# A minibinder interface on UPF0225 protein NCTC10485_02928

A helical tyrosine marks the site considered here on UPF0225 protein NCTC10485_02928, from Actinomycetes. The binder is an 81-residue miniprotein. All structures are models, and each gain or loss of binding is computed rather than measured.

Target sequence: MRSTDPCPCGNDSVFGHCCLPLHVGEHQAAGAEELMRARYSAYATGNPDYVWASWHPRTRPAQLDIDQGPQWLGLRIVDTVAGRPGDDQGEVEFIARHDEGVLHERSRFSVRAGRWFYVDGDLLP

Starting binder sequence: GLLEVLRSGDKERFIRFIEEFARRYFGRGATYEEIRAELERQFEEVIEEEVRRFGPRMRVLLQAVLADAIEILSEAERRRQ

Folding the sequences together gives this model.
């Protein structure tokens, strides 16, 4: 993925001005939705280091194998609950399409040490 | 120091290091904010070295470990009060 390509997360911006600065540690996500979009982009671009680094240690799996994951084709944010800058918790409901189907999830996020982390989520029909 | 502890991969040793770091600085009268700032400064030195040696991914990984260290420091502050 080139920095001038459209960002996989679906914002009207290029990867280099959207999720890439988060992936390289130059910026931190300001809220739950931004983190969710950055994590989606990390899956879509094969970046396991960012997926691991942004996962809450309490819920983080011992191993990540995103090389065996599907090809991601699009993201739509359905709803958010809290998770704005200044909050310490938030939820993001999204639908992510991939070449084998869709993932519909309500994901939970929390702040640790001034930074947003993915905690866990509920799969929805 | 910090680099040696991080390279060990030993989670218990890391926790003890941060707890001892906190105890030492609290004992010298430092505030939580001053201790956190010093911890962040020491982490940044390690991050810069590891990025030079192993590439930019080390920043994002070590920033996540810093968040763990800050959480341990916060717990130590709560117990002191």
């Amino acid at each position: 993925m080139r920095s001038t390509d459209p960002c996989p997360c679906g914002n009207d911006s290029v990867f280099g001005h959207c999720c890439l600065p988060l992936h390289v540690g130059e910026h931190q996500a300001a809220g739950a939705e931004e983190l969710m979009r950055a994590r989606y982009s990390a899956y879509a671009t094969g970046n396991p280091d960012y997926v691991w680094a942004s996962w809450h240690p309490r819920t983080r799996p011992a191993q990540l194998d995103i090389d065996q994951g599907p090809q991601w084709l699009g993201l739509r944010i359905v709803d958010t609950v809290a998770g704005r800058p200044g909050d310490d918790q938030g939820e993001v409901e999204f639908i992510a399409r991939h070449d084998e189907g869709v993932l519909h999830e309500r994901s939970r996020f929390s702040v640790r040490a001034g930074r947003w982390f993915y905690v866990d989520g509920d799969l929805l029909p | 120091g910090l680099l040696e502890v991080l390279r060990s991969g030993d989670k218990e040793r890391f926790i003890r290091f941060i707890e001892e770091f906190a105890r030492r600085y609290f004992g010298r009268g430092a505030t939580y904010e001053e201790i956190r700032a010093e911890l962040e400064r020491q982490f940044e030195e390690v991050i810069e070295e590891e990025v030079r040696r192993f590439g930019p991914r080390m920043r994002v990984l070590l920033q996540a470990v810093l968040a763990d260290a800050i959480e341990i420091l916060s717990e130590a502050e709560r117990r002191r009060q």

The starting binder engages through helix 4. Its R59 lies against target G25, V60 against Y50, L61 against D49 and W52, and A64 against A53. Binder Q63 hydrogen-bonds to target Q28 and the G25 backbone, and through its own backbone to R115. Farther along, binder A67, I70 and E71 meet target F117, A113 and R112, respectively, while D68 forms a salt bridge with R112.

Each mutant is made from, and compared with, the best design so far, called the parent. All edits are in the binder.

## The middle of helix 4

A64F puts an aromatic ring in place of a methyl group that touches target A53. Predicted affinity is higher, and the mutant becomes the parent. F64 reaches target Y50, A53, S54, R115 and F117. Binder V60 gains target H23 and G25, and A67 gains R115, although L61 loses W52 and Q63 loses its bond to Q28. In this background, the extra buried surface probably outweighs those losses.

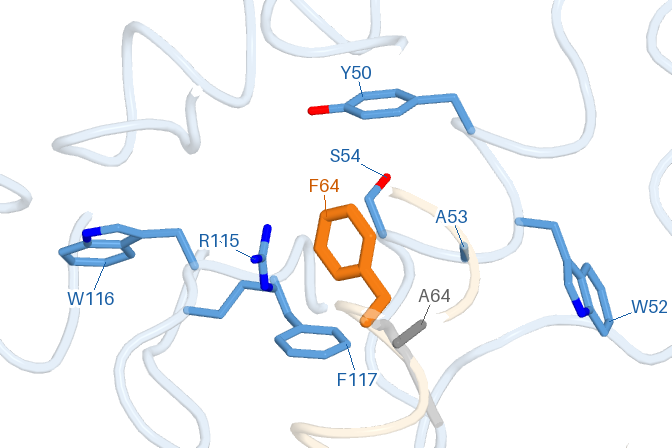
A64F beside target Y50, A53, S54, R115 and F117, with the old side chain gray, the new one orange and target residues blue. These views use one predicted model apiece and draw its polar contacts as dashes; some don't hold up in repeat predictions, and the text doesn't count them.

A67G/D68G removes two side chains: A67 contacts target R115 and F117, while D68 touches P57 and pairs with R112. The predicted effect is negative, and the parent is kept. The binder docks differently, with G67 only grazing target W55, T59 and D120, and G68 grazing D120. Loss of the salt bridge and a helix loosened by adjacent glycines could both contribute.

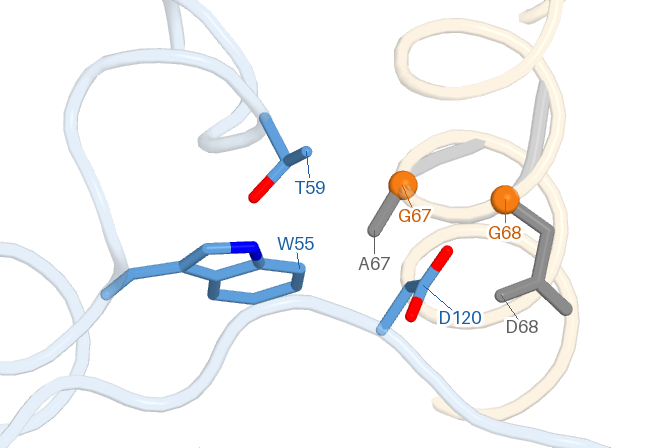
A67G/D68G near target W55, T59 and D120, with the old binder superposed on the new pose.

R59K/Q63M alters an arginine that now only brushes target V24 and G25, and a glutamine that hydrogen-bonds to R115 and the G25 backbone. The pair is expected to reduce affinity and is dropped. K59 rests against target G25 and M63 against R115. Methionine cannot reproduce the amide's hydrogen bonds, a plausible cause, though neither edit is isolated.

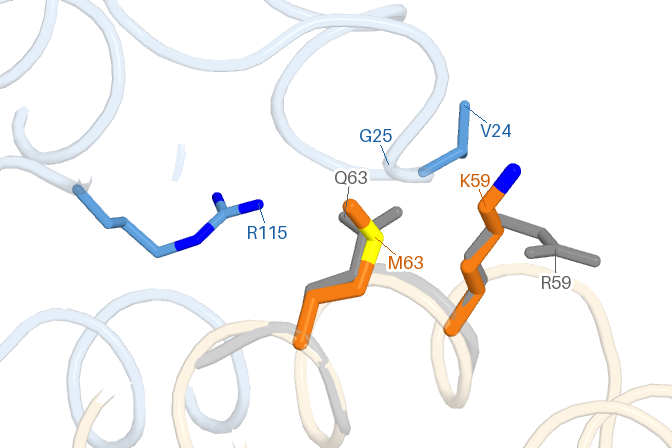
R59K/Q63M with target V24, G25 and R115.

## The face toward target Y50 and the supporting helices

G27D changes a helix 2 glycine that has no persistent contact with the target. It is predicted to be very damaging and is discarded. The binder can no longer be placed reliably. Contacts do not explain this; the fold may need a backbone geometry or tight spacing that favors glycine.

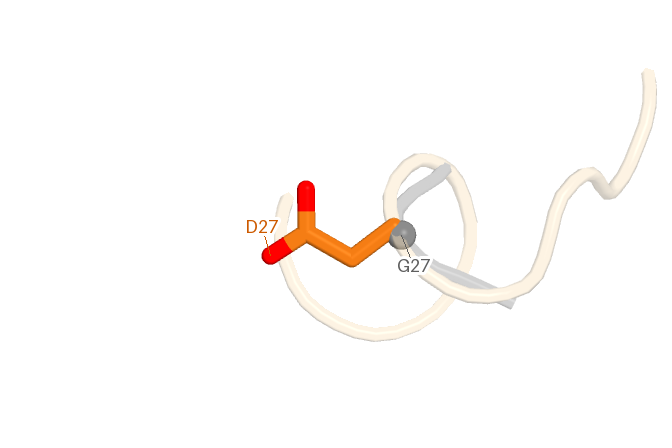
G27D superposed on the parent's pose, with no target residue near enough to draw.

V60L adds a carbon to a side chain nestled among target H23, V24, G25 and Y50. Predicted affinity is much lower, so valine stays. No dependable binding mode emerges. Leucine branches farther from the backbone than valine and may fit this space poorly.

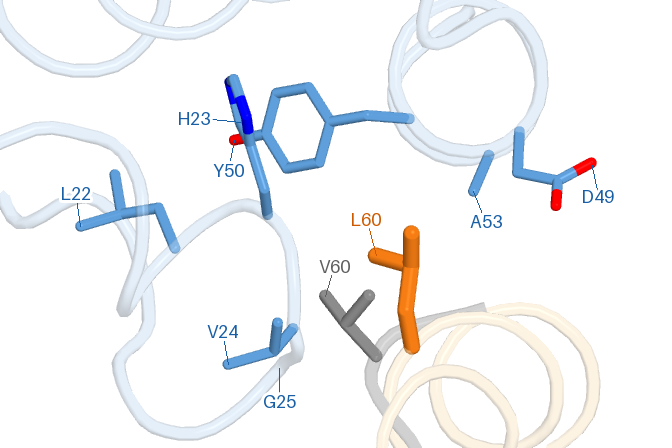
V60L among target H23, V24, G25 and Y50.

F64Q/E71D replaces the ring contacting target Y50, A53, S54, R115 and F117, and shortens a glutamate that touches R112 and hydrogen-bonds to the A113 backbone. The predicted effect is strongly negative, and the parent stands. The mutant's placement is uncertain. A polar amide may suit the ring's surroundings badly, and aspartate may fall short of target A113, but the effects cannot be separated.

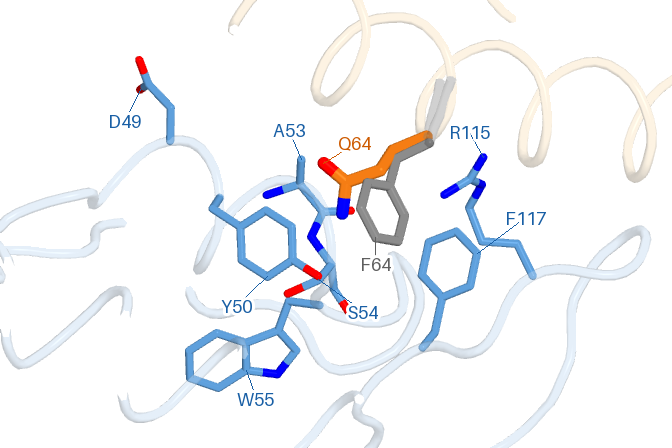
F64Q superposed on the parent's pose, near target Y50, A53, S54, R115 and F117.

F21M/E77Y changes residues in helices 2 and 4, neither in regular contact with the target. The combination is predicted to be advantageous, giving a new parent that carries F21M/A64F/E77Y. Neither new side chain engages the target consistently, so contacts leave the gain unexplained. Altered packing within the binder is one possibility.

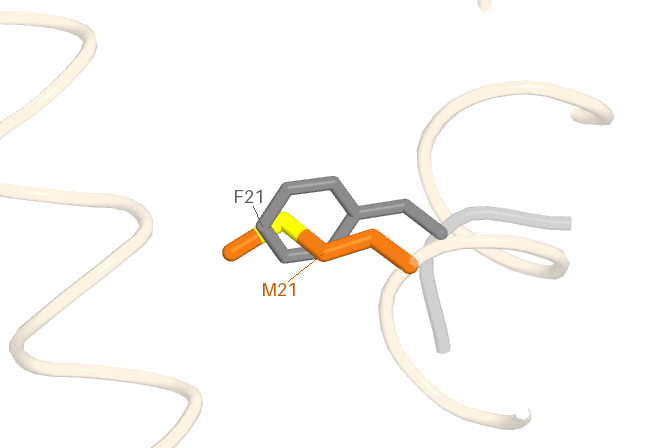
F21M, with no target residue within drawing range.

F17Y/F64A adds a hydroxyl to a helix 2 residue outside the interface and removes the ring lying against target Y50, A53, S54, R115 and F117. This mutant is predicted to be very harmful and is not kept. A64 touches only target A53, and the binder moves. Binder V60 loses target G25, while Q63 and E71 lose their bonds to the G25 and A113 backbones. The ring may help seat this parent, although F17Y could share responsibility.

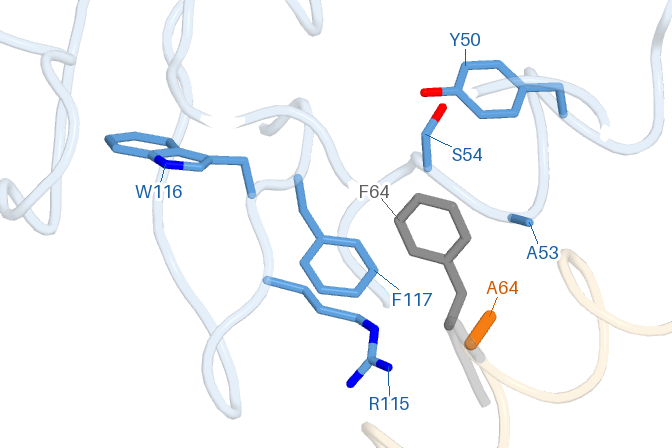
F64A beside target Y50, A53, S54, R115 and F117.

V60L is next made in the parent carrying M21 and Y77, where valine still contacts target H23, V24, G25 and Y50. It is again expected to reduce affinity sharply and is rejected. The models settle on no trustworthy complex, suggesting that leucine's poor fit persists in this background.

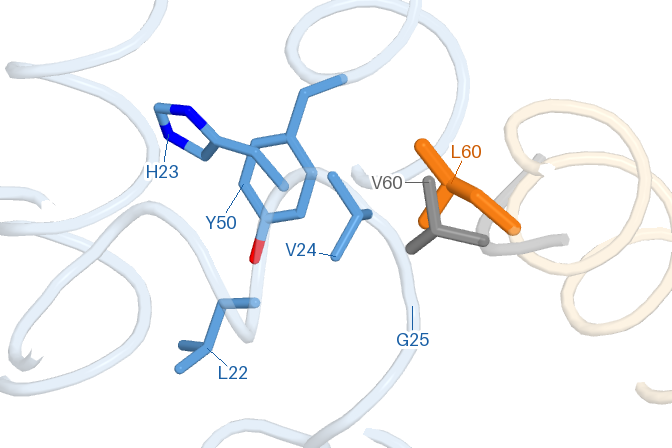
V60L with target L22, H23, V24, G25 and Y50.

F54H/F64A combines an edit in helix 3, where binder F54 has no lasting target contact, with removal of the ring that meets target Y50, A53, S54, R115 and F117. Predicted affinity is far lower, and the parent is retained. No well-defined bound arrangement results. A more polar residue at binder position 54 might disturb the fold while alanine reduces the contact surface.

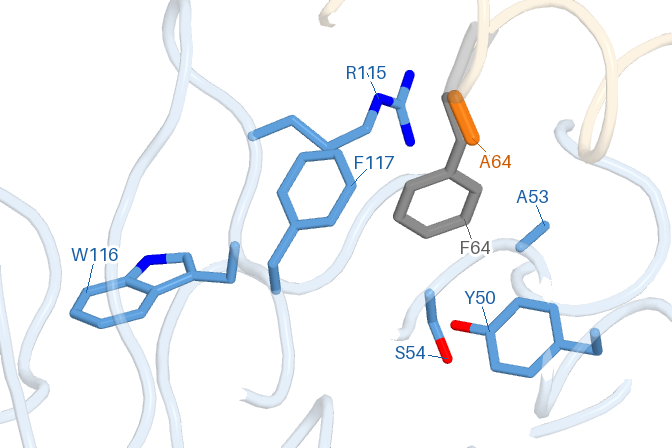
F64A overlaid on the parent's pose, with target Y50, A53, R115 and F117.

F17Y alone changes the helix 2 phenylalanine, which makes no sustained contact with the target. The edit is predicted to be harmful and is set aside. Tyrosine also stays out of the interface, so any cost of its hydroxyl is presumably internal. The loss is smaller than for F17Y/F64A, implying that F64A adds to the damage in that pair.

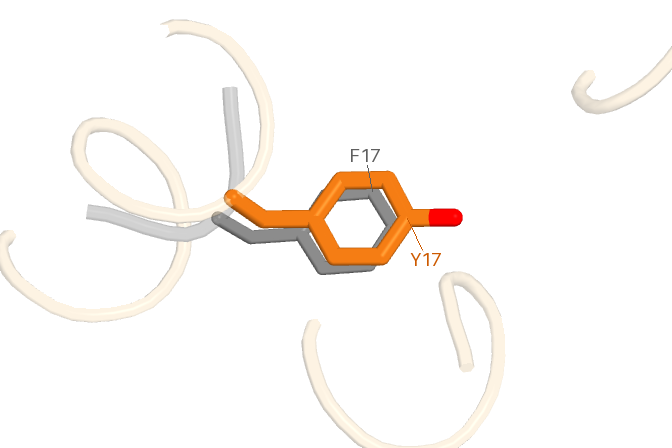
F17Y, with no target residue close enough to show.

## The interface rim and the start of helix 4

R57E/Q63F reverses the charge of an arginine that skims target L20, H23, V24 and N47, and replaces the glutamine bonded to the G25 backbone. The pair is predicted to be severely damaging and is not adopted. Docking becomes unreliable. Phenylalanine cannot supply the side-chain hydrogen bond, and glutamate might be repelled by target D49; either could matter.

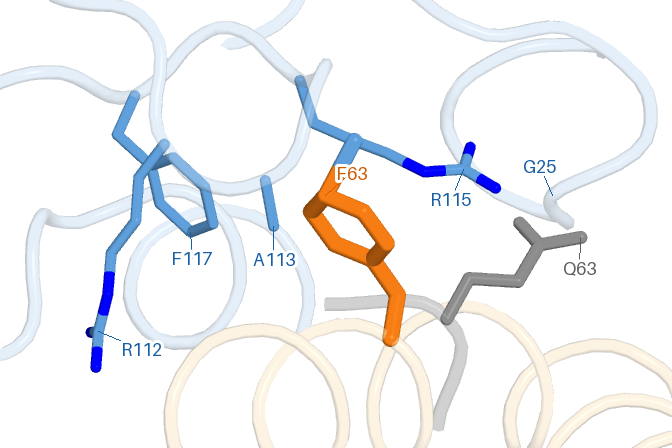
Q63F near target G25, R112, A113, R115 and F117.

R36Y exchanges a helix 3 arginine, which has no stable target partner in this parent, for an aromatic residue. Predicted affinity is lower, and arginine is kept. Tyrosine finds no regular partner either, so direct contacts offer no explanation. The charge or helix-forming tendency of arginine may be useful here.

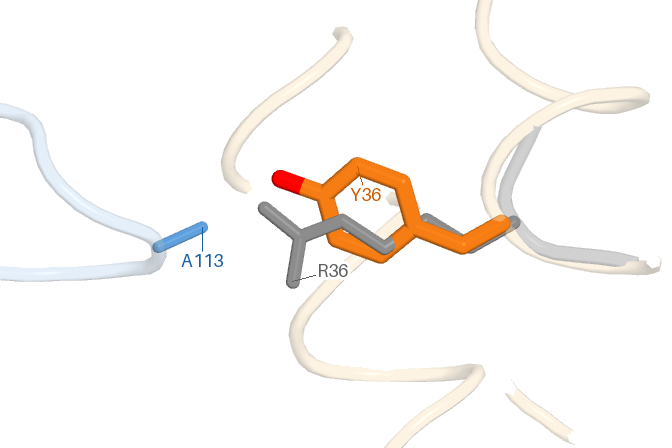
R36Y beside target A113.

P56M/D68M replaces a proline in marginal contact with target V24 and the aspartate paired with R112. The predicted effect is negative, leaving the parent unchanged. The binder slips to a position where M56 meets target Q68 and M68 only brushes D120, G121 and D122. Binder V60 loses target V24, and L61 loses D49. As with A67G/D68G, loss of the salt bridge accompanies a change in docking, suggesting that it helps orient the helix.

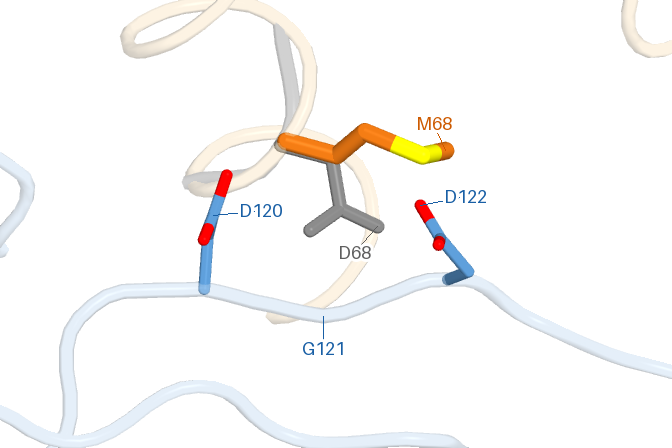
D68M near target D120, G121 and D122, with the old binder superposed on the new pose.

P56A/F64A places alanine both at the proline grazing target V24 and at the phenylalanine contacting Y50, A53, S54, R115 and F117. The pair is expected to enhance affinity, and the parent now carries F21M/P56A/E77Y. A56 still only grazes target V24, and A64 touches just A53. Elsewhere, binder R57 gains a salt bridge with target D49, R36 hydrogen-bonds to the A113 backbone, and L61 regains W52, while V60 loses H23, V24 and G25.

Replacing proline may relax the start of helix 4, allowing a fit that no longer needs the ring. P56A is not examined alone, and F64A fares badly with other partners, so the gain belongs to the combination.

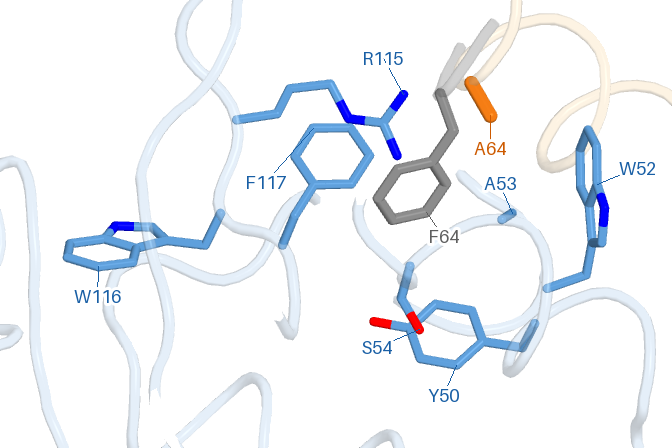
F64A with target Y50, W52, A53, R115 and F117.

## Contacts around target G25 and Y50

V60M lengthens a valine that now rests on target Y50 alone. The edit is predicted to be damaging and is not carried forward. Methionine reaches target H23, V24, D49 and Y50, but binder R36 loses its bond to A113, and Q63 its packing against G25. The longer, flexible chain seems to find room at the expense of contacts elsewhere.

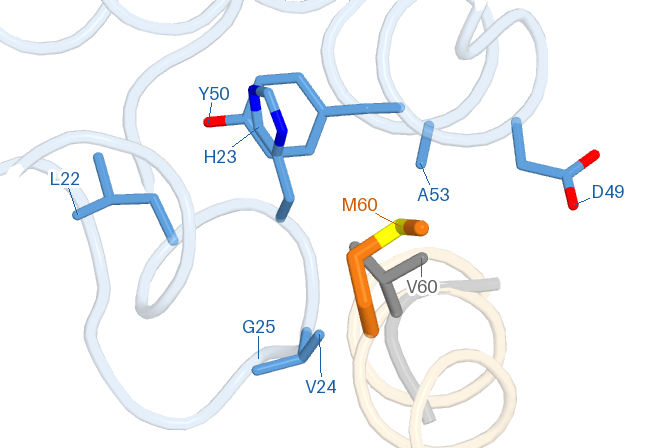
V60M among target H23, V24, D49 and Y50.

R59W/A67E changes the arginine lying against target G25 and the alanine against F117. Predicted affinity is much lower, and both edits are dropped. The binder has no convincing placement. Tryptophan may be too bulky beside the target loop, while glutamate would bring a charge against an aromatic surface that suits a methyl group.

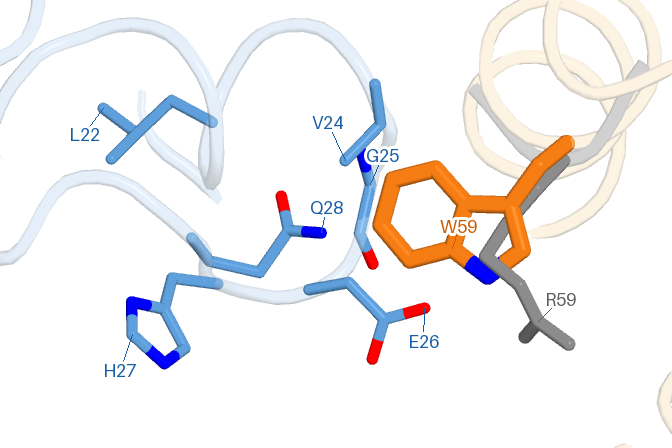
R59W overlaid on the parent's pose, near target V24, G25, E26 and Q28.

R59S/V60A shortens the side chains that meet target G25 and Y50, respectively. The predicted effect is strongly negative, so the parent remains. S59 merely skims target V24 and G25, and A60 has only faint contact with L22, H23, G25, Y50 and A53. Binder A56 and R57 settle against target V24 and N47, but the R57 salt bridge, the R36 hydrogen bond and the packing of Q63 against target G25 disappear. The smaller residues probably leave this end of the helix poorly supported.

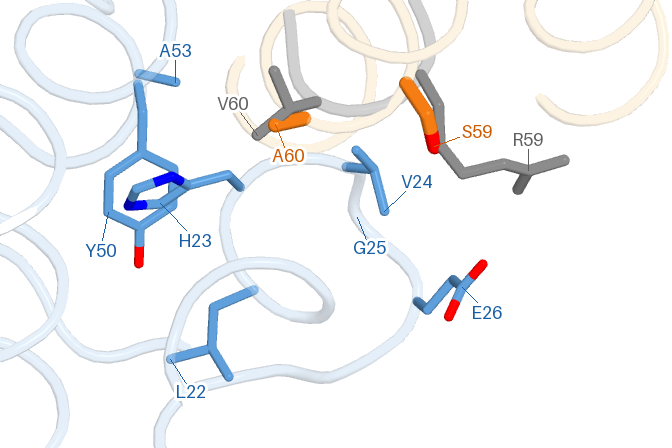
R59S/V60A with target H23, V24, G25, Y50 and A53.

R59E/L61K reverses the charge next to target G25 and substitutes lysine for the leucine contacting D49 and W52. The mutant is predicted to be very harmful and is discarded. Its bound position cannot be assigned with confidence. Glutamate may be repelled by target E26, and lysine may pack less well against W52, despite the nearby negative charge of D49.

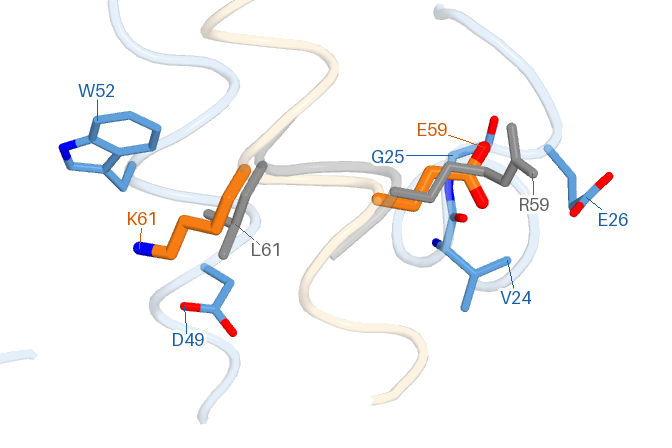
R59E/L61K superposed on the parent's pose, with target G25, E26, D49 and W52.

## The whole interface

The best design carries F21M/P56A/E77Y, with position 64 back to its original alanine. Its predicted affinity is far higher than that of the starting binder, and its interface is modelled with confidence.

Final binder sequence: GLLEVLRSGDKERFIRFIEEMARRYFGRGATYEEIRAELERQFEEVIEEEVRRFGARMRVLLQAVLADAIEILSEAYRRRQ

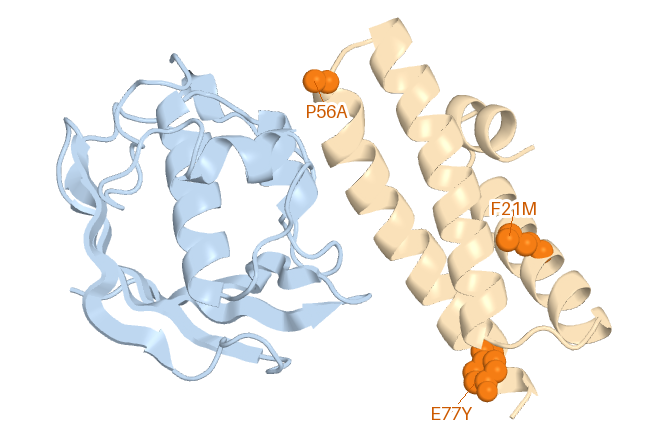
The final complex, with the target pale blue, the binder pale orange and side chains that differ from the start as orange spheres.

The predictions favor a helix with a compact nonpolar face: binder V60 against target Y50, L61 against D49 and W52, A64 against A53, A67 against F117, and I70 against A113. Valine is preferred at position 60 over leucine or methionine, and alanine fares poorly there alongside R59S. Position 64 depends on context, with phenylalanine favored while P56 is present and alanine appearing in the best design together with A56.

Around this face, the models favor matched polar partners. Binder R57 pairs with target D49, the acidic D68 and E71 pair with R112, and R36 bonds to the A113 backbone. Binder Q63 links target G25, Q28 and R115, while R59 lies along G25. Support for most of these preferences comes from paired edits and is correspondingly less certain.

The predictions argue against replacing the amide at binder position 63 with a hydrophobic group, removing the acid at 68, or putting charges or glycines into the nonpolar face. Away from the interface, they favor keeping binder F17 and G27 and carrying M21 and Y77 together.